# Side-chain requirements of a minibinder against a Shewanella spore coat protein U domain

The target was a spore coat protein U domain-containing protein from Shewanella, possibly represented here by a single domain. Its site comprised several strands, adjoining loops and the C-terminal tail. All structures and outcomes were computed predictions, and nothing was measured in the laboratory.

Target sequence: MNVNGRNMLFFVKYTTAFLVLHFSYSLTTTQANESLTLALSGVIEDRCVIAIPTSSTFDFSQQLVHSTTIAIDCNQAMLVALRSENGGLKLSQAEAENDVVAAYDIELKIESIQFRLTANSIDIQQERRFSAGEDIPFATSASLDITLPEALVHAGKYSDTLHIEVYPNFTQQGI

Starting binder, 81 residues: GSESIEKDKGYYKAIYNYKTNKLRLELKELGKSVEKEITEEEAREIMKKLNAANRAFDEGIISEDEFLKLLEEIYEELESL

Computed backbone of the complex, before any changes:
């Protein structure tokens, strides 16, 4: 029962040194090389949209006032652009020097931002732009009223096209 | 008017007429109003001040008394144009 103490001691010395080197190598694993840096970003594009949920044609032969609801959704302050093609309800068969045009009144109200715009069709034959102020008309509705002040009196067909456009107002145009 | 915008807030109403170049300002609590012929740029600056004051009040940054004083200062500025 004599295990050679020199051989056992030598074996233990080499085993211990091997374990220390292996253990030291394991302790030097770099945790910093496994870090992740996230760059988080997002873009919300400036947007204004408008939609009329019903017919876009008004007939003034029987009724001088027409009202409709317009859906408006902006993520910024709004600019409203108005244009009347004829400056009013134009009689299609009038002679050039005797044009018959019945001007009408426009009212756009957005209660959610306490805004009201009034205009007359004759003043918007070229596009006119109006600021709705700094309030944001987010996911809201507007009322649009078109009023013909006096009944049409000349026989024939009257027509006009009213263009209503909305834009983000980045440049603070108008009032 | 035939071509105008209006902002009708709880404490004031402001109306600009593009045909006459007139801004009408009504202070509801003080029961006073003024109408001045001013440029669109001048009207824009008045409207910005009104909006900034109103937002500061709505957010609780200023008291009602401070807000009314600020509205009266803006009103006097408009009168002086």
């Amino acid at each position: 029962m004599n295990v050679n103490g020199r051989n056992m001691l030598f074996f233990v010395k080499y085993t211990t040194a091997f374990l220390v080197l292996h253990f030291s190598y394991s302790l030097t694993t770099t945790q910093a090389n496994e870090s992740l840096t996230l760059a988080l970003s997002g873009v919300i594009e400036d947007r204004c949209v408008i939609a009329i949920p019903t017919s876009s044609t008004f007939d003034f032969s029987q009724q001088l006032v027409h009202s409709t609801t317009i859906a408006i959704d902006c993520n910024q302050a709004m600019l409203v652009a108005l244009r009347s093609e004829n400056g009013g309800l134009k009689l299609s068969q009038a002679e050039a020097e005797n044009d018959v045009v019945a001007a009408y009144d426009i009212e756009l109200k957005i209660e959610s931002i306490q805004f009201r715009l009034t205009a007359n069709s004759i003043d918007i034959q070229q596009e006119r732009r109006f600021s709705a102020g700094e309030d944001i008309p987010f996911a809201t509705s507007a009322s649009l009223d078109i009023t013909l002040p006096e009944a049409l009196v000349h026989a024939g067909k009257y027509s006009d096209t009213l263009h209503i456009e909305v834009y983000p107002n980045f440049t603070q145009q108008g009032i | 008017g035939s071509e105008s915008i209006e902002k009708d807030k709880g404490y004031y109403k402001a109306i600009y007429n593009y045909k006459t170049n007139k801004l009408r300002l009504e202070l509801k609590e003080l029961g006073k109003s003024v109408e001045k012929e001013i440029t669109e740029e001048e009207a824009r600056e008045i409207m910005k001040k009104l909006n900034a004051a109103n937002r500061a009040f709505d957010e609780g940054i200023i008291s009602e008394d401070e807000f009314l004083k600020l509205l009266e200062e803006i009103y006097e500025e408009l009168e002086s144009l």

In the starting model, the binder's first strand paired through its backbone with the target strand running from Gln114 to Asn120. The binder's second strand, neighbouring loops and first helix supplied further contacts. Each variant was made from the running best and compared with it.

## Aspartate 8 to glutamate

The predicted consequence of mutating aspartate 8 to glutamate was a large loss in complex formation. In the first strand, Asp8 had paired with the backbone of target Gln114, whereas the variant could not be placed reliably. That backbone contact did not explain why an extra methylene was so costly.

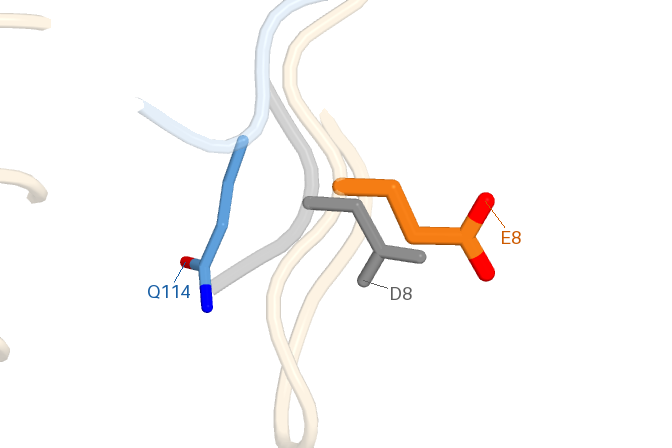
Aspartate 8 to glutamate beside target Gln114, with the old side chain gray, the new one orange and the target blue. Dashes in these pictures mark polar contacts in a single prediction; the description keeps to bonds found in a majority of the models.

## Isoleucine 5 to valine

For predicted binding, isoleucine 5 to valine was beneficial, and it was carried forward. This first-strand residue had rested against target Phe115, Phe130 and Ile175, and valine kept the phenylalanine contacts. Its smaller, still β-branched side chain may have fitted more easily between the rings.

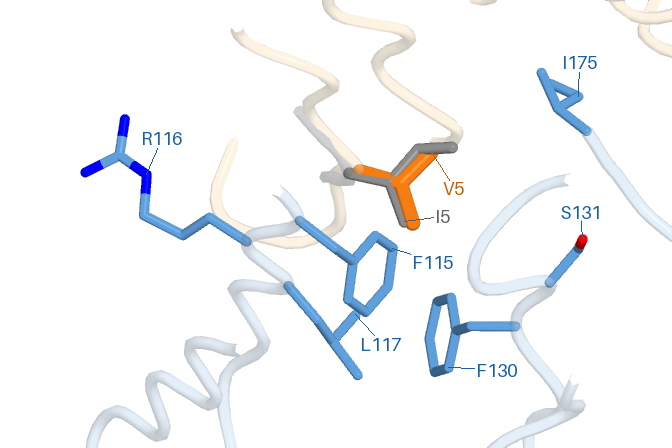
Isoleucine 5 to valine among target Phe115, Leu117, Phe130 and Ile175.

## Valine 5 to tyrosine

Valine 5 to tyrosine was expected to bind far more loosely than the running best. Valine's packing against target Phe115 and Phe130 gave way to an uncertain complex, suggesting too little room for a large ring with a polar tip.

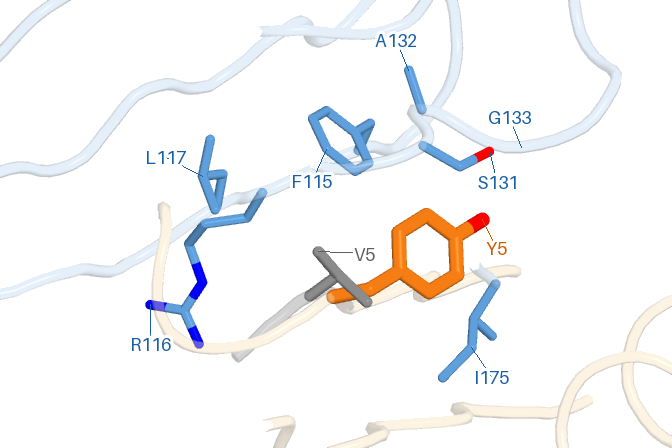
Valine 5 to tyrosine, overlaid on the earlier pose near target Phe115, Leu117 and Ile175.

## Tyrosine 16 to aspartate

Taken alone, tyrosine 16 to aspartate made modelled binding much weaker. Tyr16 had reached from the second strand to target Ile175, and no dependable arrangement emerged without it. A short, charged side chain was presumably a poor partner for that hydrophobic residue.

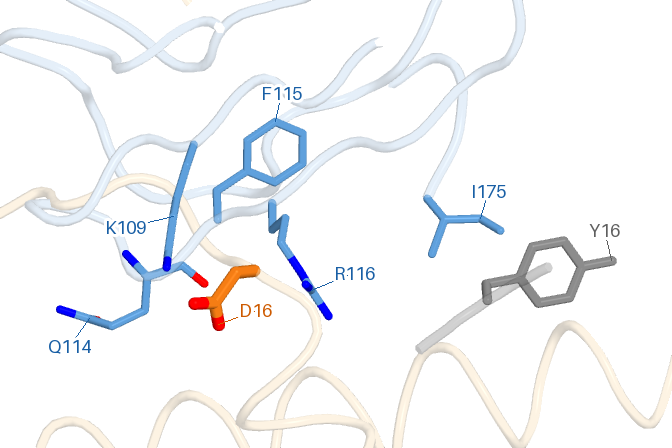
Tyrosine 16 to aspartate, overlaid on the earlier pose near target Phe115, Arg116 and Ile175.

## Glutamate 40 to tryptophan

Glutamate 40 to tryptophan brought a large loss of predicted affinity. Glu40, in the first helix, had only grazed target Ile175, yet the variant had no well-defined binding mode. The bulky indole may have crowded the target's tail.

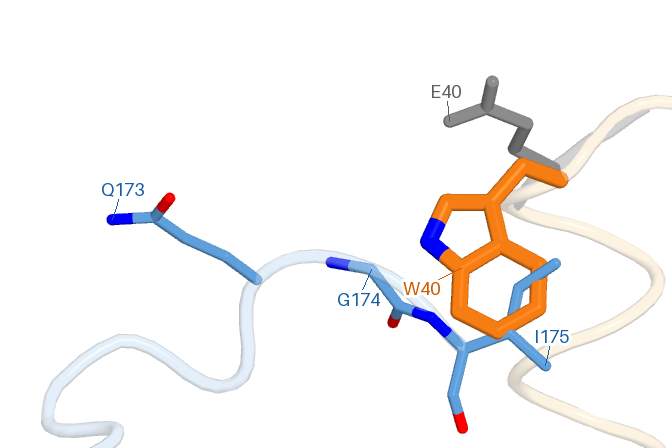
Glutamate 40 to tryptophan, overlaid on the earlier pose beside target Gln173, Gly174 and Ile175.

## Glutamate 40 to aspartate

Glutamate 40 to aspartate was computed to impair complex formation. Both side chains merely brushed target Ile175. Elsewhere, binder Tyr18 gained a hydrogen bond to that residue's backbone, while binder Arg55 lost its salt bridge to target Glu134, so the cost may have been indirect.

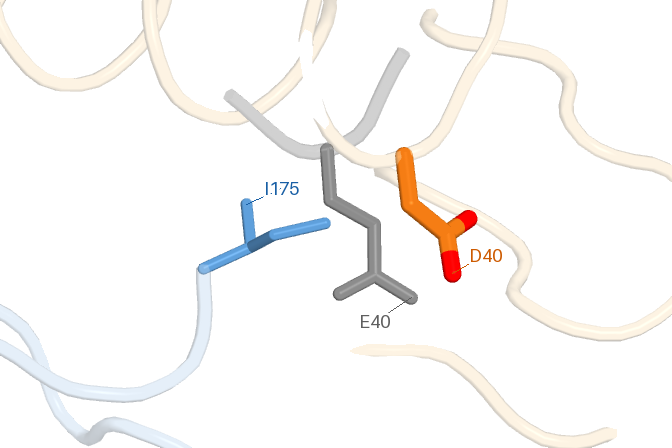
Glutamate 40 to aspartate beside target Ile175.

## Serine 2 to aspartate

As far as modelled binding went, serine 2 to aspartate was favorable, and the variant became the running best. In the preceding design, Ser2 had lain only loosely against the target, whereas Asp2 paired with the backbone of target Asn120. Binder Ser4 lost a hydrogen bond to target Thr118. The end of the strand may have been better seated, although the carboxylate's role was unclear.

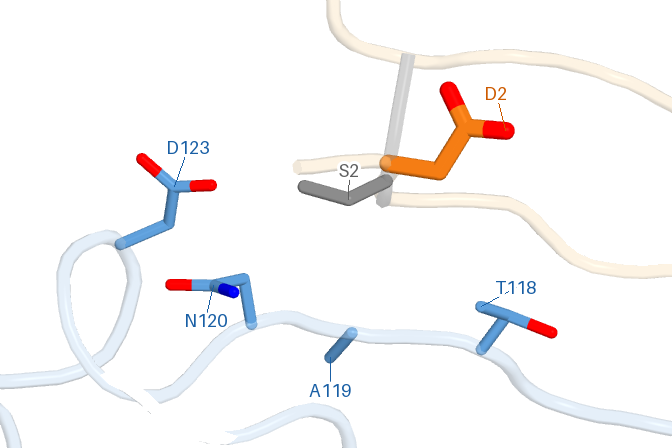
Serine 2 to aspartate near target Thr118, Ala119, Asn120 and Asp123.

## Lysine 9 to glutamate

Lysine 9 to glutamate gave a looser predicted complex than the running best. This loop lysine had hydrogen-bonded to target Gln114 and formed a salt bridge with target Asp135. Glutamate still touched Gln114 but lost those polar interactions, and probably repelled the nearby Asp135.

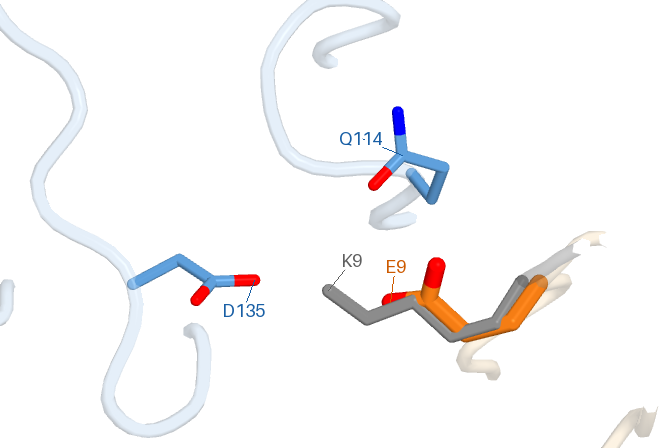
Lysine 9 to glutamate beside target Gln114 and Asp135.

## Tyrosine 18 to leucine

On its own, tyrosine 18 to leucine was predicted to weaken binding. The loop tyrosine had spanned target Phe130 and Ile175, while leucine reached only Phe130. Target Ile175 also lost contact with binder Met47, though it gained Val5. Leucine apparently lacked the ring's reach.

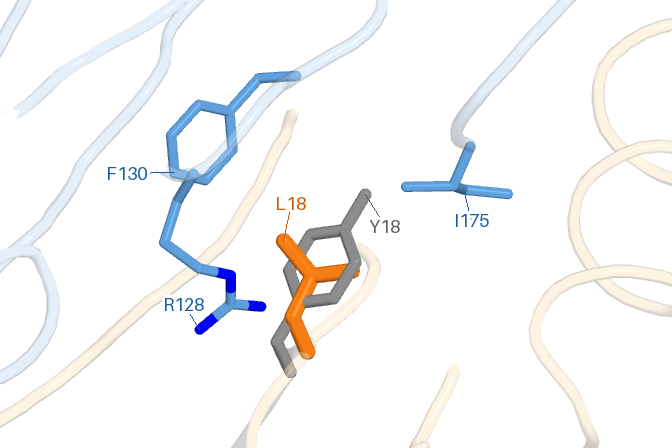
Tyrosine 18 to leucine near target Arg128, Phe130 and Ile175.

## Aspartate 2 to tyrosine

Aspartate 2 to tyrosine lowered predicted affinity. Tyrosine kept the backbone pairing with target Asn120, extended it to Ala119, and lay against target Asp105 and Asn120. These contacts did not explain the loss, and they suggested that backbone pairing alone could not account for aspartate's advantage.

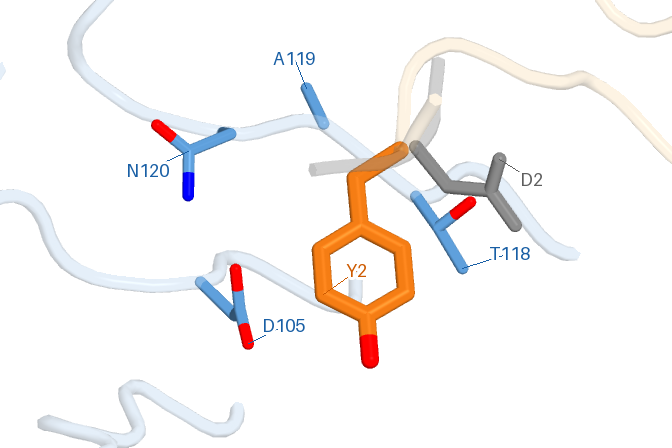
Aspartate 2 to tyrosine near target Asp105, Thr118, Ala119 and Asn120.

## Glutamate 3 to leucine

The computed consequence of glutamate 3 to leucine was a gain in complex formation, and the mutation was kept. In the first strand, Glu3 had touched target Phe130 and formed a salt bridge with Arg128, but sat near the target's acidic Asp123. Leucine packed against these residues and target Ala119. Better packing and relief of repulsion plausibly outweighed the lost salt bridge.

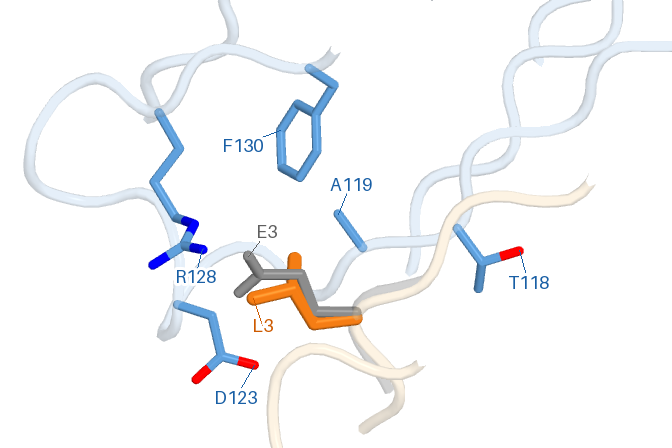
Glutamate 3 to leucine among target Ala119, Asp123, Arg128 and Phe130.

## Glutamate 6 to glutamine

For predicted binding, glutamate 6 to glutamine was roughly neutral, and it was not adopted. Glutamine preserved this first-strand position's backbone pairing and packing with target Arg116. The salt bridge to that arginine disappeared, so it seemed to have contributed little.

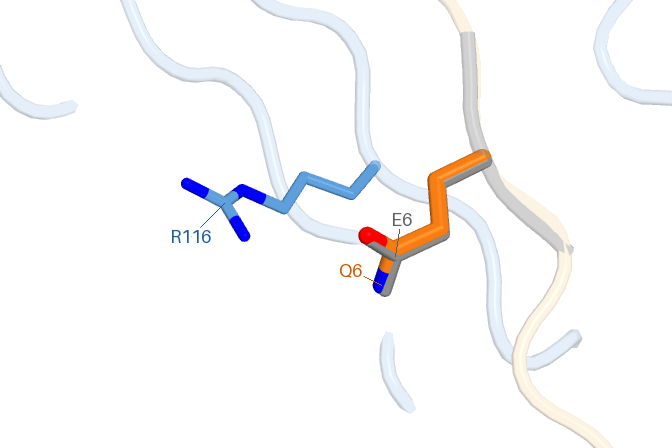
Glutamate 6 to glutamine beside target Arg116.

## Tyrosine 18 to phenylalanine

The tyrosine 18 to phenylalanine variant was expected to bind more tightly than the running best, and replaced it. The ring still spanned target Phe130 and Ile175, although binder Ala43 lost contact with the latter. Removing the hydroxyl may have suited these nonpolar neighbours while preserving the reach that leucine lacked.

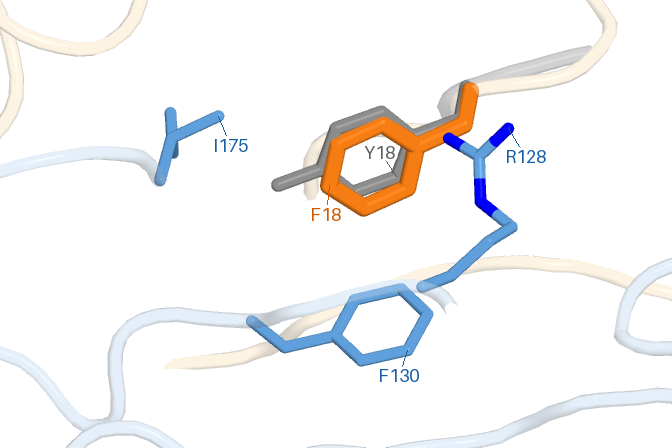
Tyrosine 18 to phenylalanine near target Arg128, Phe130 and Ile175.

## Lysine 7 to glycine

By itself, lysine 7 to glycine greatly weakened modelled binding. From the first strand, Lys7 had lain along target Phe115, hydrogen-bonded to the backbones of Ile113 and Ala132, and paired its charge with Asp135. Glycine scarcely met target Gln114, and the binder shifted, bringing its Tyr11 and Tyr12 to target Glu111. Lysine had probably anchored the strand, which glycine may also have made more flexible.

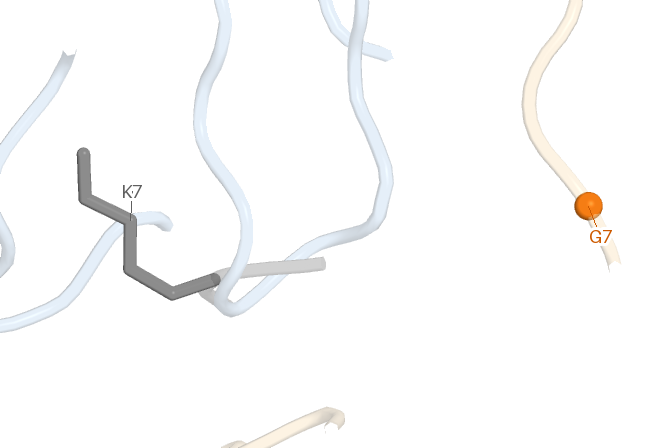
Lysine 7 to glycine, with the old binder overlaid on the new pose and no target residue near enough to draw.

## Phenylalanine 18 to serine

Phenylalanine 18 to serine sharply reduced predicted affinity. The packing against target Phe130 and Ile175 vanished, and the small, polar serine found no lasting contact, consistent with a need for a broad hydrophobic surface here.

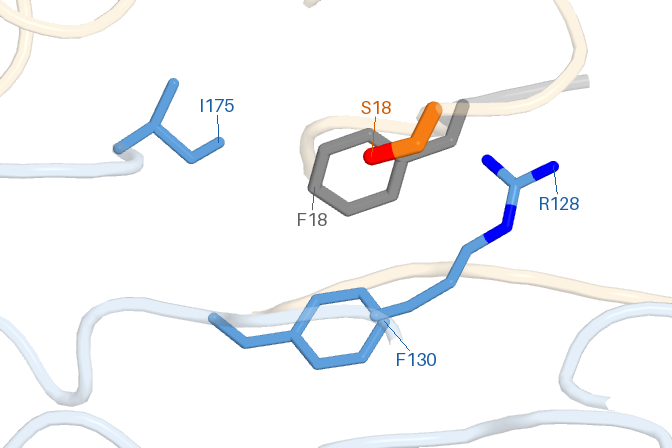
Phenylalanine 18 to serine near target Arg128, Phe130 and Ile175.

## Leucine 3 to glutamate

Reverting leucine 3 to glutamate was predicted to hinder complex formation. Glutamate traded leucine's broader packing for the salt bridge with target Arg128, and again approached the like charge of target Asp123. Binder Asp2 also lost its hold on target Thr118 and Asn120. The result supported the earlier inference that this patch preferred a nonpolar side chain to an acidic one.

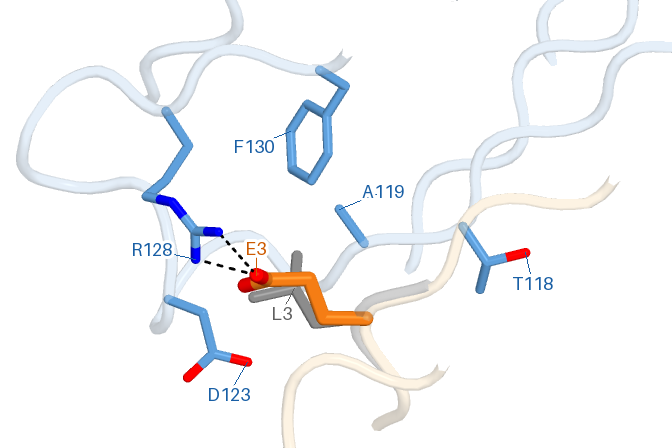
Leucine 3 to glutamate among target Ala119, Asp123, Arg128 and Phe130.

## The final design and the target's preferences

The best design combined serine 2 to aspartate, glutamate 3 to leucine, isoleucine 5 to valine and tyrosine 18 to phenylalanine. Its interface was modelled with confidence, and its predicted binding was far better than that of the starting design.

Final binder: GDLSVEKDKGYYKAIYNFKTNKLRLELKELGKSVEKEITEEEAREIMKKLNAANRAFDEGIISEDEFLKLLEEIYEELESL

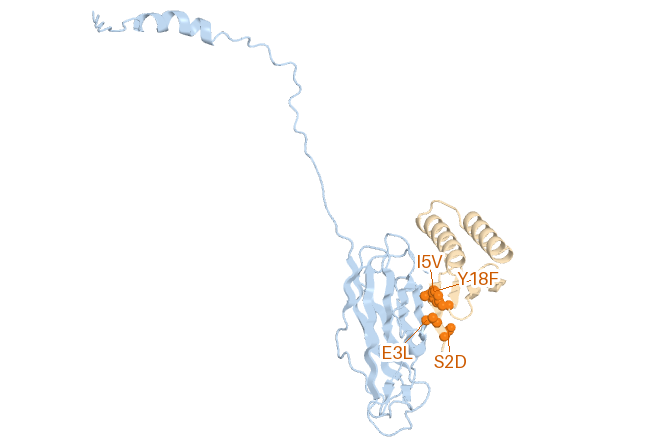
The final complex, with the target pale blue, the binder pale orange and the mutated side chains as orange spheres.

Overall, the predictions favored a binder strand paired along target Gln114 to Asn120, with hydrophobic side chains covering target Phe115, Phe130 and Ile175. On the binder, this meant leucine at position 3, a compact valine at 5, tyrosine retained at 16 and a nonpolar aromatic ring at 18. Lysines at 7 and 9 complemented target Asp135, whereas the charge at 6 appeared dispensable. Aspartates at 2 and 8 and glutamate at 40 were preferred for less evident reasons. The predictions disfavored bulky rings at 2, 5 and 40, acidic residues at 3, 9 and 16, smaller nonaromatic residues at 18, and removal of the side chain at 7.